Side-chain swaps in a minibinder against a Telluria carrier domain protein

The target is a carrier domain-containing protein from the Telluria group, possibly just one domain of it: MGVNMSDIEQRIQKALQAAIQIDGGPITDDEDFFDGRLELDSIDVLEIVIAIKKEFKIDLKLKTDDKAGVFRNLRQLREMVESRMAEAA

The starting design is a minibinder of 90 residues: SSRAIFRAIRIRFEQFSRGGGNSRESREAFLEVVEDLSEEELEEVARFLRELRRLVRAARRGAMSEERPSRLPAAQERLRRFLRRVEARQ

The predicted pose of the binder on its target:
Amino acid sequence: MGVNMSDIEQRIQKALQAAIQIDGGPITDDEDFFDGRLELDSIDVLEIVIAIKKEFKIDLKLKTDDKAGVFRNLRQLREMVESRMAEAA
Amino acid sequence: SSRAIFRAIRIRFEQFSRGGGNSRESREAFLEVVEDLSEEELEEVARFLRELRRLVRAARRGAMSEERPSRLPAAQERLRRFLRRVEARQ
């Protein structure tokens, strides 16, 4: 039972929906944050970092993680959160 | 610091004035300016920039409706007042 994987995904989805305006239902894993329907901008990157810190106590690195593709889509963001949580355990 | 917060806000305003605020290059430049801010400073920057984005989007809707000229001066004045308040905190 992969409850912690599903739980993390749901928590990320809720945190993002509370922090940024999203039209058209839940964010899908491979939907591009910047070049797709979401049309997120650099302000939204700040909102994501703040929301992830509040929800998971994880400090994402703005420039470093952006260059690594963490903010490209939900899958990349979720995998980074999962990795950081596994290291803290 | 208030100086770093003011710089971040000014960069986004200048990007809006040029009309090219969502490119990868614009994002990278902005993230570099804010990268070293404390958590508290980042939250303050986000608060100011949400208001700026709201003003920018309102101005663009006015431009599309051909009623932009009468609304743009008011939006610029509100932004100017906002920037003065941020600057005075230094």

The site is mostly helical. Target I43, V45, L46, I50 and L62 form a nonpolar surface, with S42 and F34 alongside. Around it lie the target's acidic D41, D44, E47 and D66 and its basic K53 and K63. The starting binder meets this surface with helices 2 and 3 and the loop before helix 2.

All structures and changes in binding here are computed, and none has been checked by experiment. Each step applies swaps to the baseline, the best design so far, which at first is the starting design. Residues belong to the binder unless marked as the target's.

1. Is the R27->Y, E43->Q variant predicted to bind the target more tightly than the baseline? No; predicted binding is weaker. On helix 2, Y27 still rests against target F34 and S42, but a hydrogen bond replaces the arginine's salt bridge to target D66. On helix 3, Q43 keeps the contact with target I50. Losing the charge pair may matter, though neither swap is tested alone. Both are dropped.

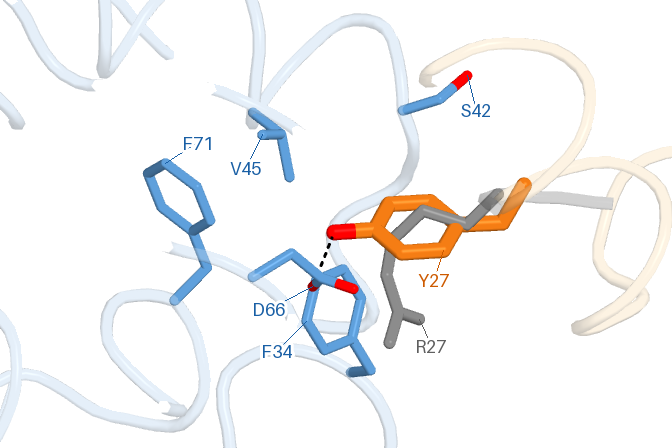
R27->Y beside target F34, S42, V45 and D66, with the old side chain gray, the new one orange and target residues blue. Only one of the repeated predictions is pictured each time, with dashes for its possible hydrogen bonds; some don't hold up in repeat predictions, and the text doesn't count them.

2. Would E32->Q with L49->Y be a gain or a loss for binding? A predicted loss. On helix 2, the salt bridge from E32 to target K63 becomes a hydrogen bond. On helix 3, Y49 stays against target I43 and adds a hydrogen bond to target D41, while F30 shifts from target L46 to I43. The new bonds apparently fail to repay what is disturbed, and the baseline stays.

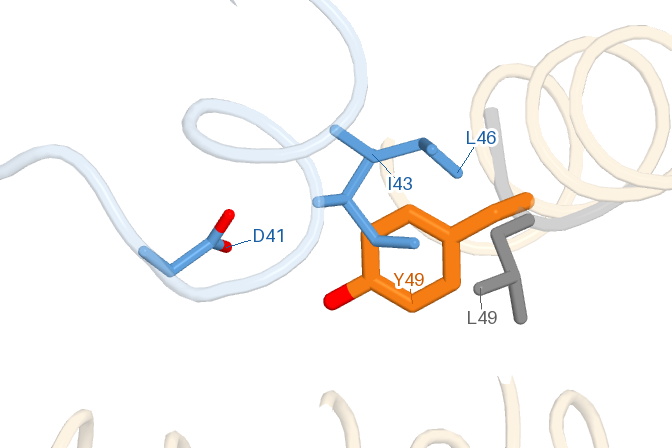
L49->Y with target D41, I43 and L46.

3. For the L42->I, A46->K variant, which way does binding move? Steeply downward, in the prediction. In the baseline, these helix 3 positions face the nonpolar surface: L42 lies against target L46 and L62, and A46 skims target L46, E47 and I50. The variant cannot be placed reliably on the target, so crowding by the lysine or a poor isoleucine fit is only a guess. Neither swap is kept.

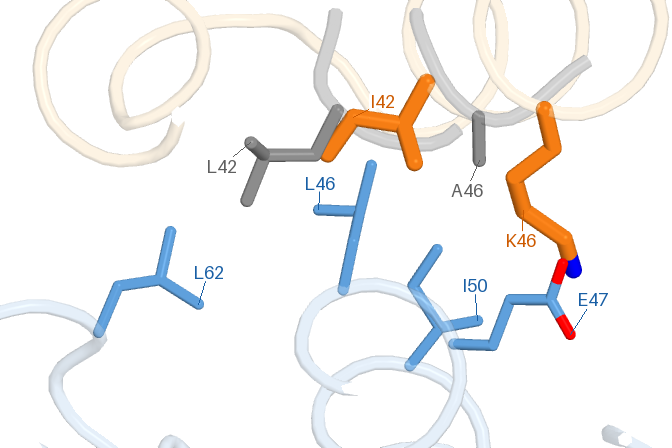
A46->K and L42->I with target L46, E47, I50 and L62.

4. Would the R27->M, L42->T, R53->K variant bind better or worse than the baseline? Far worse, as modelled, so it is set aside. The swaps replace R27, which pairs with target D66, the nonpolar L42, and R53 of helix 3, which pairs with target D41 and D44. No dependable bound arrangement emerges, and the damage cannot be divided among them.

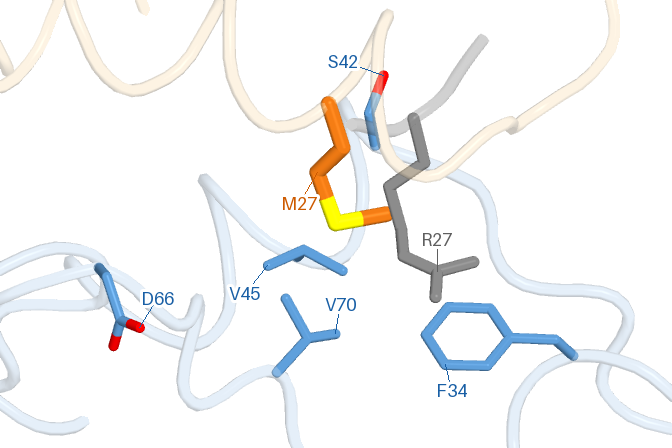
R27->M with target F34, S42, V45 and D66.

5. What do E35->Y and E43->Y do to the interaction? They are predicted to loosen it. Y35 on helix 2 touches target K63 and Y43 touches target I50, just as the glutamates do, while R27 loses its packing against target D66. These small differences do not clearly explain the decline. The baseline is unchanged.

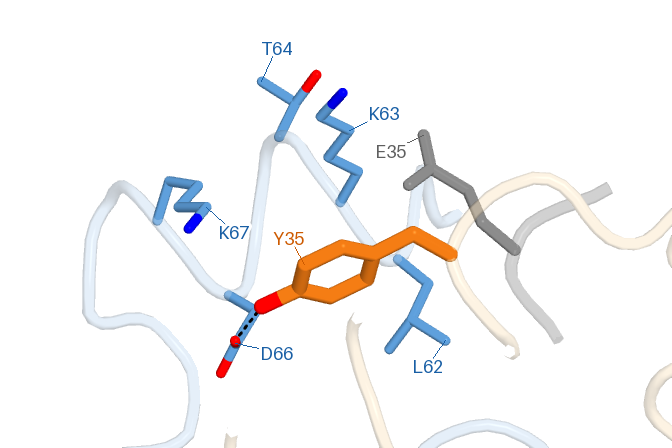
E35->Y with target L62, K63, D66 and K67.

6. Does binding rise after E35->L and E39->L? No, computed binding stays flat. L35 leaves target K63 for the nonpolar target residues V49, L60, L62 and F71. On helix 3, L39 reaches target I50 and K54 as well as K53. Meanwhile R27 loses target S42 and its salt bridge to target D66. Gains in one area may cancel losses in another, and the swaps are not adopted.

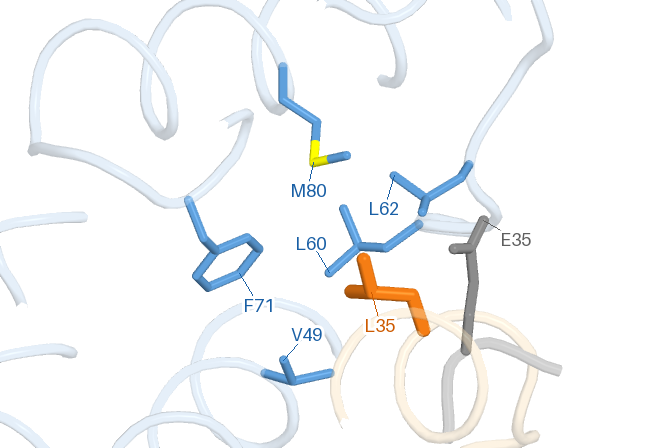
E35->L with target V49, L60, L62 and F71, the old binder superimposed on the new pose.

7. Does the F30->Y, E39->R, L49->D variant bind more tightly than the baseline? No, predicted binding is essentially unchanged. On helix 2, Y30 preserves the ring's contacts with target S42 and L46. R39 puts a positive charge near target K53, and D49 remains against target I43. R12 gains a salt bridge to target D41 as R53 loses its bridge to target D44. The effects may offset each other; the baseline stands.

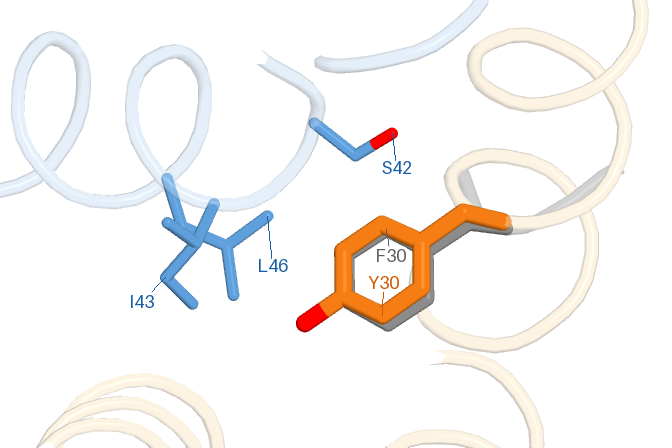
F30->Y with target S42, I43 and L46.

8. Would N22->K, F30->R and E39->W be a gain or a loss? A large predicted loss. In the baseline, loop residue N22 touches target D41, F30 covers target S42 and L46, and E39 meets target K53. The variant's position is too uncertain to read contacts from. Putting a charge where a ring covers leucine could be costly, but that is not isolated here. All three swaps are discarded.

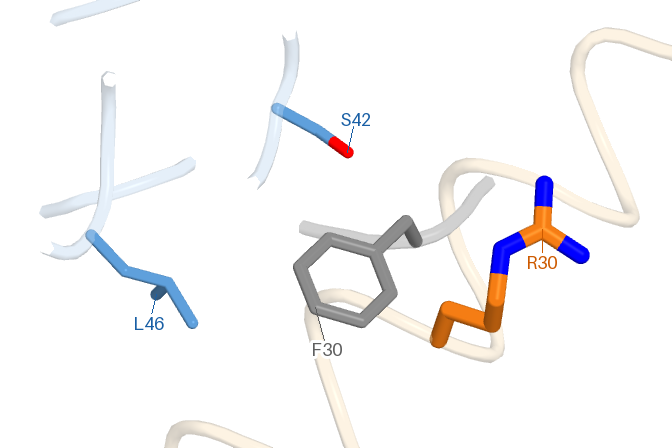
F30->R with target S42 and L46, the variant superimposed on the earlier design's pose.

9. In which direction does binding change with N22->E, E39->Q and L42->K? Upward: predicted binding improves greatly. Despite nearing the like charge of target D41, E22 adds hydrogen bonds to the backbone and side chain of target S42. Q39 only grazes target I50 and K53. K42 lies along target L46 and I50, where the leucine meets target L46 and L62; lysine's long carbon stem can serve as nonpolar surface. Elsewhere, R12 engages target D41 and I43, and A46 meets target E47. The new hydrogen bonds plausibly help, but the credit belongs to the set, which becomes the baseline.

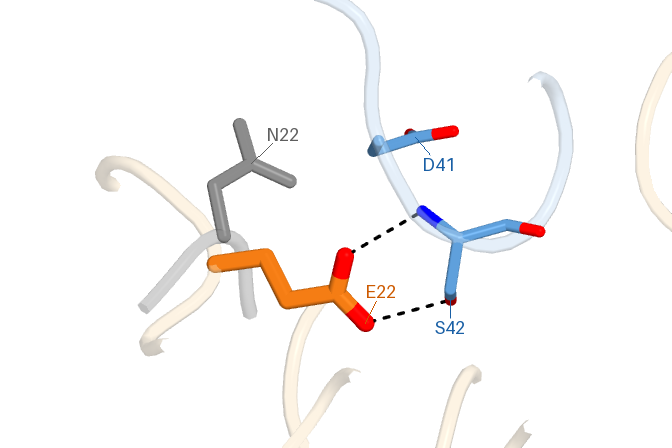
N22->E with target D41 and S42.

10. Would the R12->W, F30->I variant bind better or worse than this baseline? Worse, by prediction. On helix 1, W12 still touches target I43 but cannot form the arginine's salt bridge to target D41. I30 keeps target S42 but no longer reaches target L46. Either loss could account for the result, and neither swap goes forward.

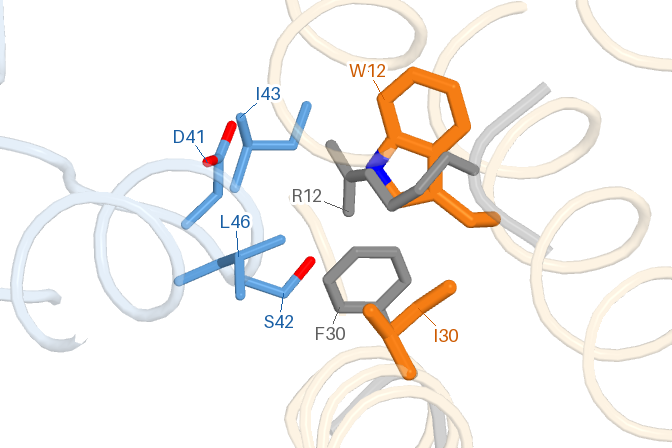
R12->W and F30->I with target D41, S42, I43 and L46.

11. What do E32->A, R53->K and R84->D do to the interaction? They loosen it in the model. A32 is short and uncharged, so the salt bridge to target K63 disappears. The binder's K53 still pairs with target D41 and D44 but gives up the contact with target I43. Position 84, on helix 4, has no consistent contact before or after. The missing bridge is a reasonable suspect, and the baseline remains.

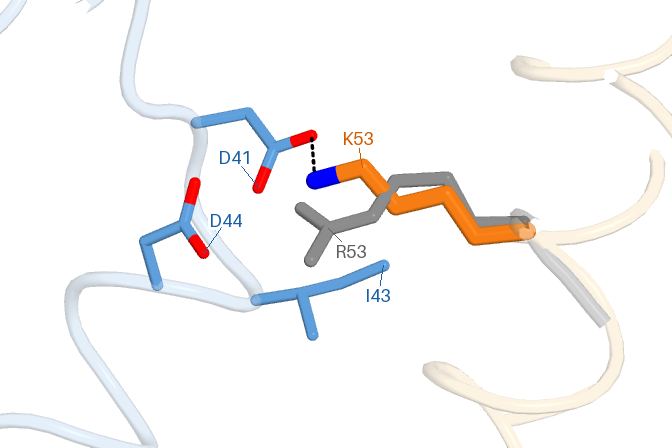
R53->K with target D41, I43 and D44.

12. Does binding rise after R27->E, E32->D and E35->K? No, it is predicted to fall sharply. E27 abandons target F34 and D66 and hydrogen-bonds to target S42, whose backbone E22 no longer holds. D32 keeps the salt bridge to target K63, but K35 loses the glutamate's hydrogen bond to that residue's backbone. The charge reversals seem to upset the polar contacts around helix 2. None of the swaps is retained.

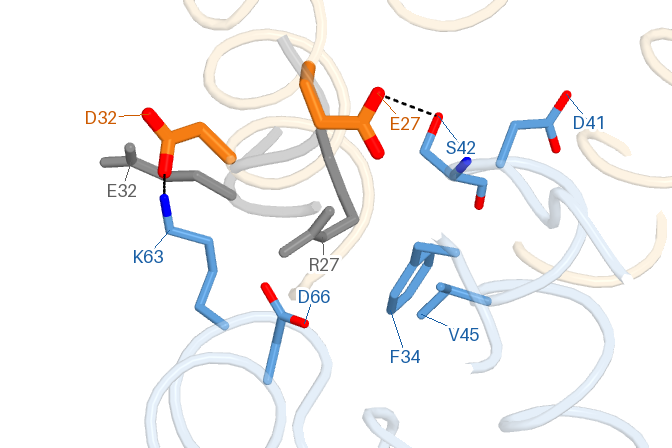
R27->E and E32->D with target F34, S42, K63 and D66.

13. Does the G21->K, R53->K variant hold the target more tightly than the baseline? No, modelled binding is about the same. Loop residue G21 has no lasting contact, whereas K21 pairs with target D35 and hydrogen-bonds to the backbone of target F34. The binder's K53 again keeps target D41 and D44 while losing target I43. The added contacts bring no net benefit, so the baseline stays.

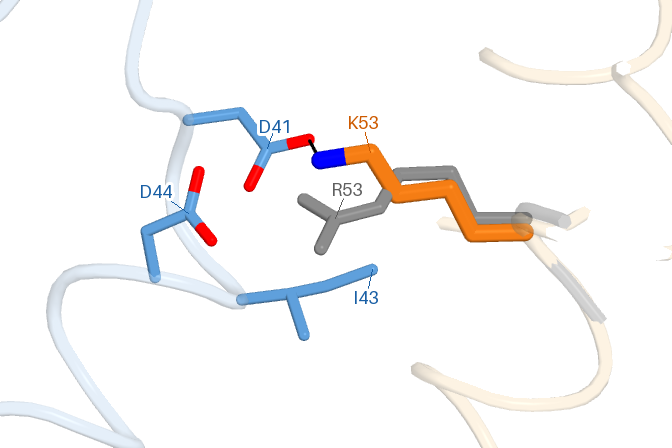
R53->K beside target D41, I43 and D44.

14. Would G21->K, R53->K and E87->K be a gain or a loss? Neither one, as computed. K21 makes the same contacts as in step 13, and the binder's K53 now pairs only with target D41. Position 87, on helix 4, makes no regular contact with either charge, which fits the lack of effect from adding this swap. Nothing is carried forward.

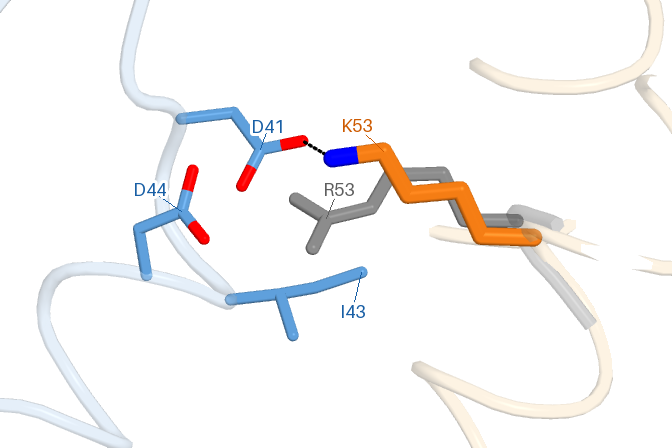
R53->K near target D41, I43 and D44.

15. Which way does binding go with F30->H and K42->F? Downward: predicted binding deteriorates greatly. H30 hydrogen-bonds to target S42 but loses target L46. F42 keeps target L46 and I50 and extends to target V49, while R12, R27 and E43 each lose packing. The bulky ring may displace its neighbours, or histidine may cover the leucine poorly. The baseline keeps F30 and K42.

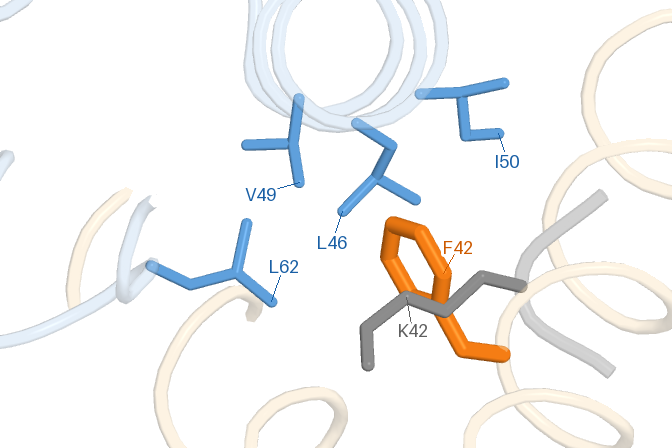
K42->F with target L46, V49, I50 and L62.

16. Would the F16->Y, E22->Y, V45->M variant bind better or worse? It is expected to bind far worse. Y22 rests on target F34, D41 and S42 without the glutamate's hydrogen bonds. On helix 1, Y16 keeps target I43 and bonds to target D41; on helix 3, M45 loses a faint contact with target L46. F30 also leaves that leucine. The result fits a useful role for E22 without proving it, and the swaps are dropped.

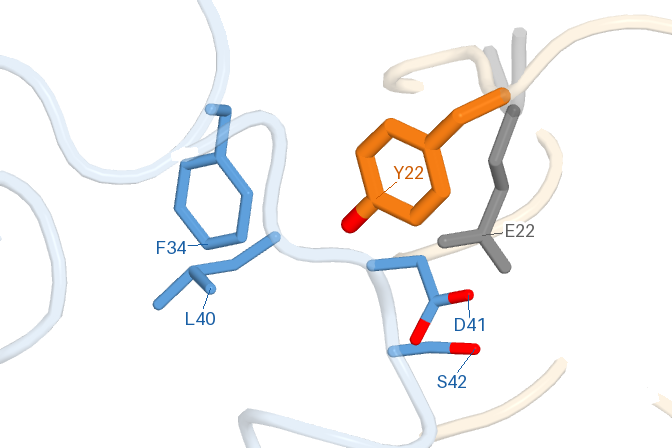
E22->Y with target F34, L40, D41 and S42.

17. What do R12->W and F30->Q do to the interaction? The predicted interaction loosens. As in step 10, W12 forfeits the salt bridge to target D41. Q30 only brushes target S42 and misses target L46. Because both steps include W12, they cannot separate its cost from that of removing the ring at 30. The baseline holds.

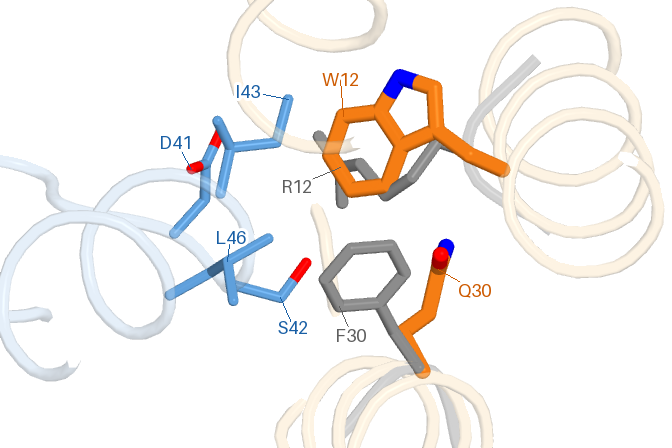
R12->W and F30->Q with target D41, S42, I43 and L46.

18. Does binding rise after F16->L and V34->A? Yes, predicted binding rises. L16 makes only light contact with target I43, where the phenylalanine sits snugly. On helix 2, V34 skims target L46 and L62, and A34 just the latter. L31 gains target S42, while E43 loses a salt bridge to target K54. Smaller side chains might let the helices settle, but the contacts do not explain the gain. Both swaps join the baseline.

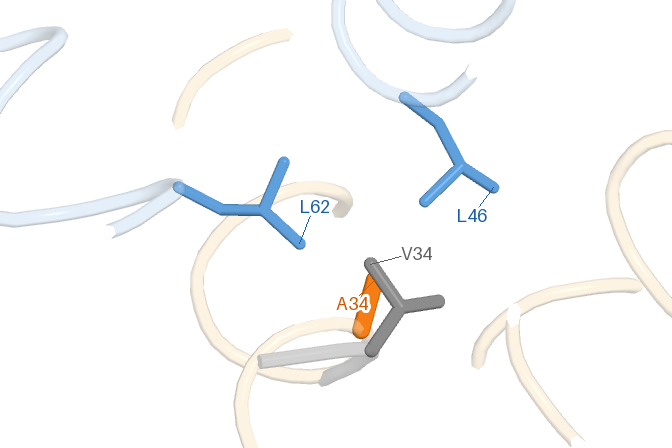
V34->A with target L46 and L62.

19. Does the L31->M, E32->W, A46->M variant bind more tightly than the baseline? No; computed binding is much weaker. Each larger side chain reaches further: M31 on helix 2 to target F71, W32 to target D66 and K67, and M46 to target I43 and I50. Yet the salt bridges from E32 to target K63 and from R27 to target D66 vanish. The extra bulk may cost more than it adds, and the variant is set aside.

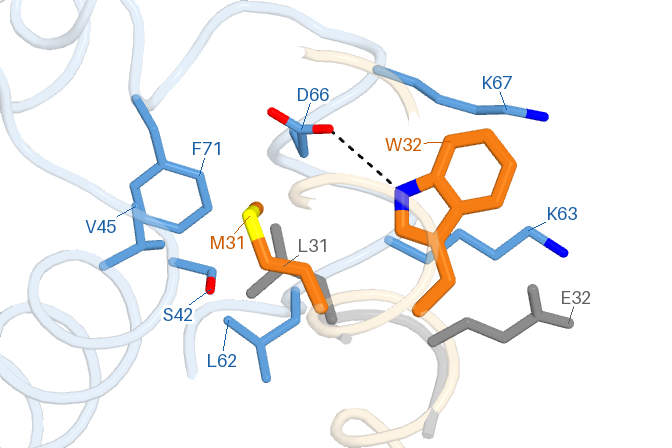
L31->M and E32->W with target V45, L62, K63, D66, K67 and F71.

The best design overall carries N22->E, E39->Q and L42->K from step 9, plus F16->L and V34->A from step 18. Its interface is modelled with confidence, and it is predicted to bind far better than the start.

Its sequence is: SSRAIFRAIRIRFEQLSRGGGESRESREAFLEVAEDLSQEEKEEVARFLRELRRLVRAARRGAMSEERPSRLPAAQERLRRFLRRVEARQ

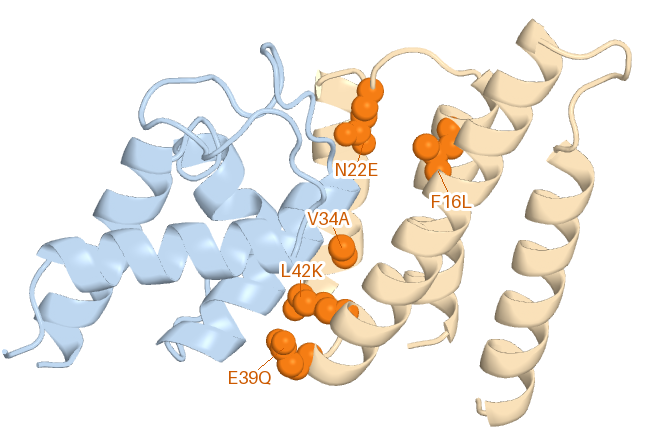
The whole final complex, with the target pale blue, the binder pale orange and side chains that differ from the start as orange spheres.

What does this target want from a binder? At the centre, the predictions favor nonpolar cover: F30 over target L46, L31 against target V45 and L62, L49 on target I43, and the stem of K42 along target L46, I50 and L62, with a small A46 nearby. Position 30 appears to prefer phenylalanine or tyrosine, since every variant with another residue there fares worse. Smaller side chains at 16 and 34 are favored as a pair.

Around that centre, the predictions favor matched polar partners. R12, R53 and R57 offer positive charge to target D41, with R53 also reaching target D44. R27 pairs with target D66, E32 pairs with target K63, and E35 bonds to that lysine's backbone. In the loop, E22 supplies a hydrogen-bond acceptor for target S42.

The predictions generally discourage trading the charges at 12, 22, 27 and 32 for aromatic rings, or enlarging position 46. Since every swap is tested in company, these preferences are inferences. They also give no reason to pursue extra contact for its own sake: several variants reach new parts of the target, lose existing polar bonds, and are predicted to bind no better or much worse.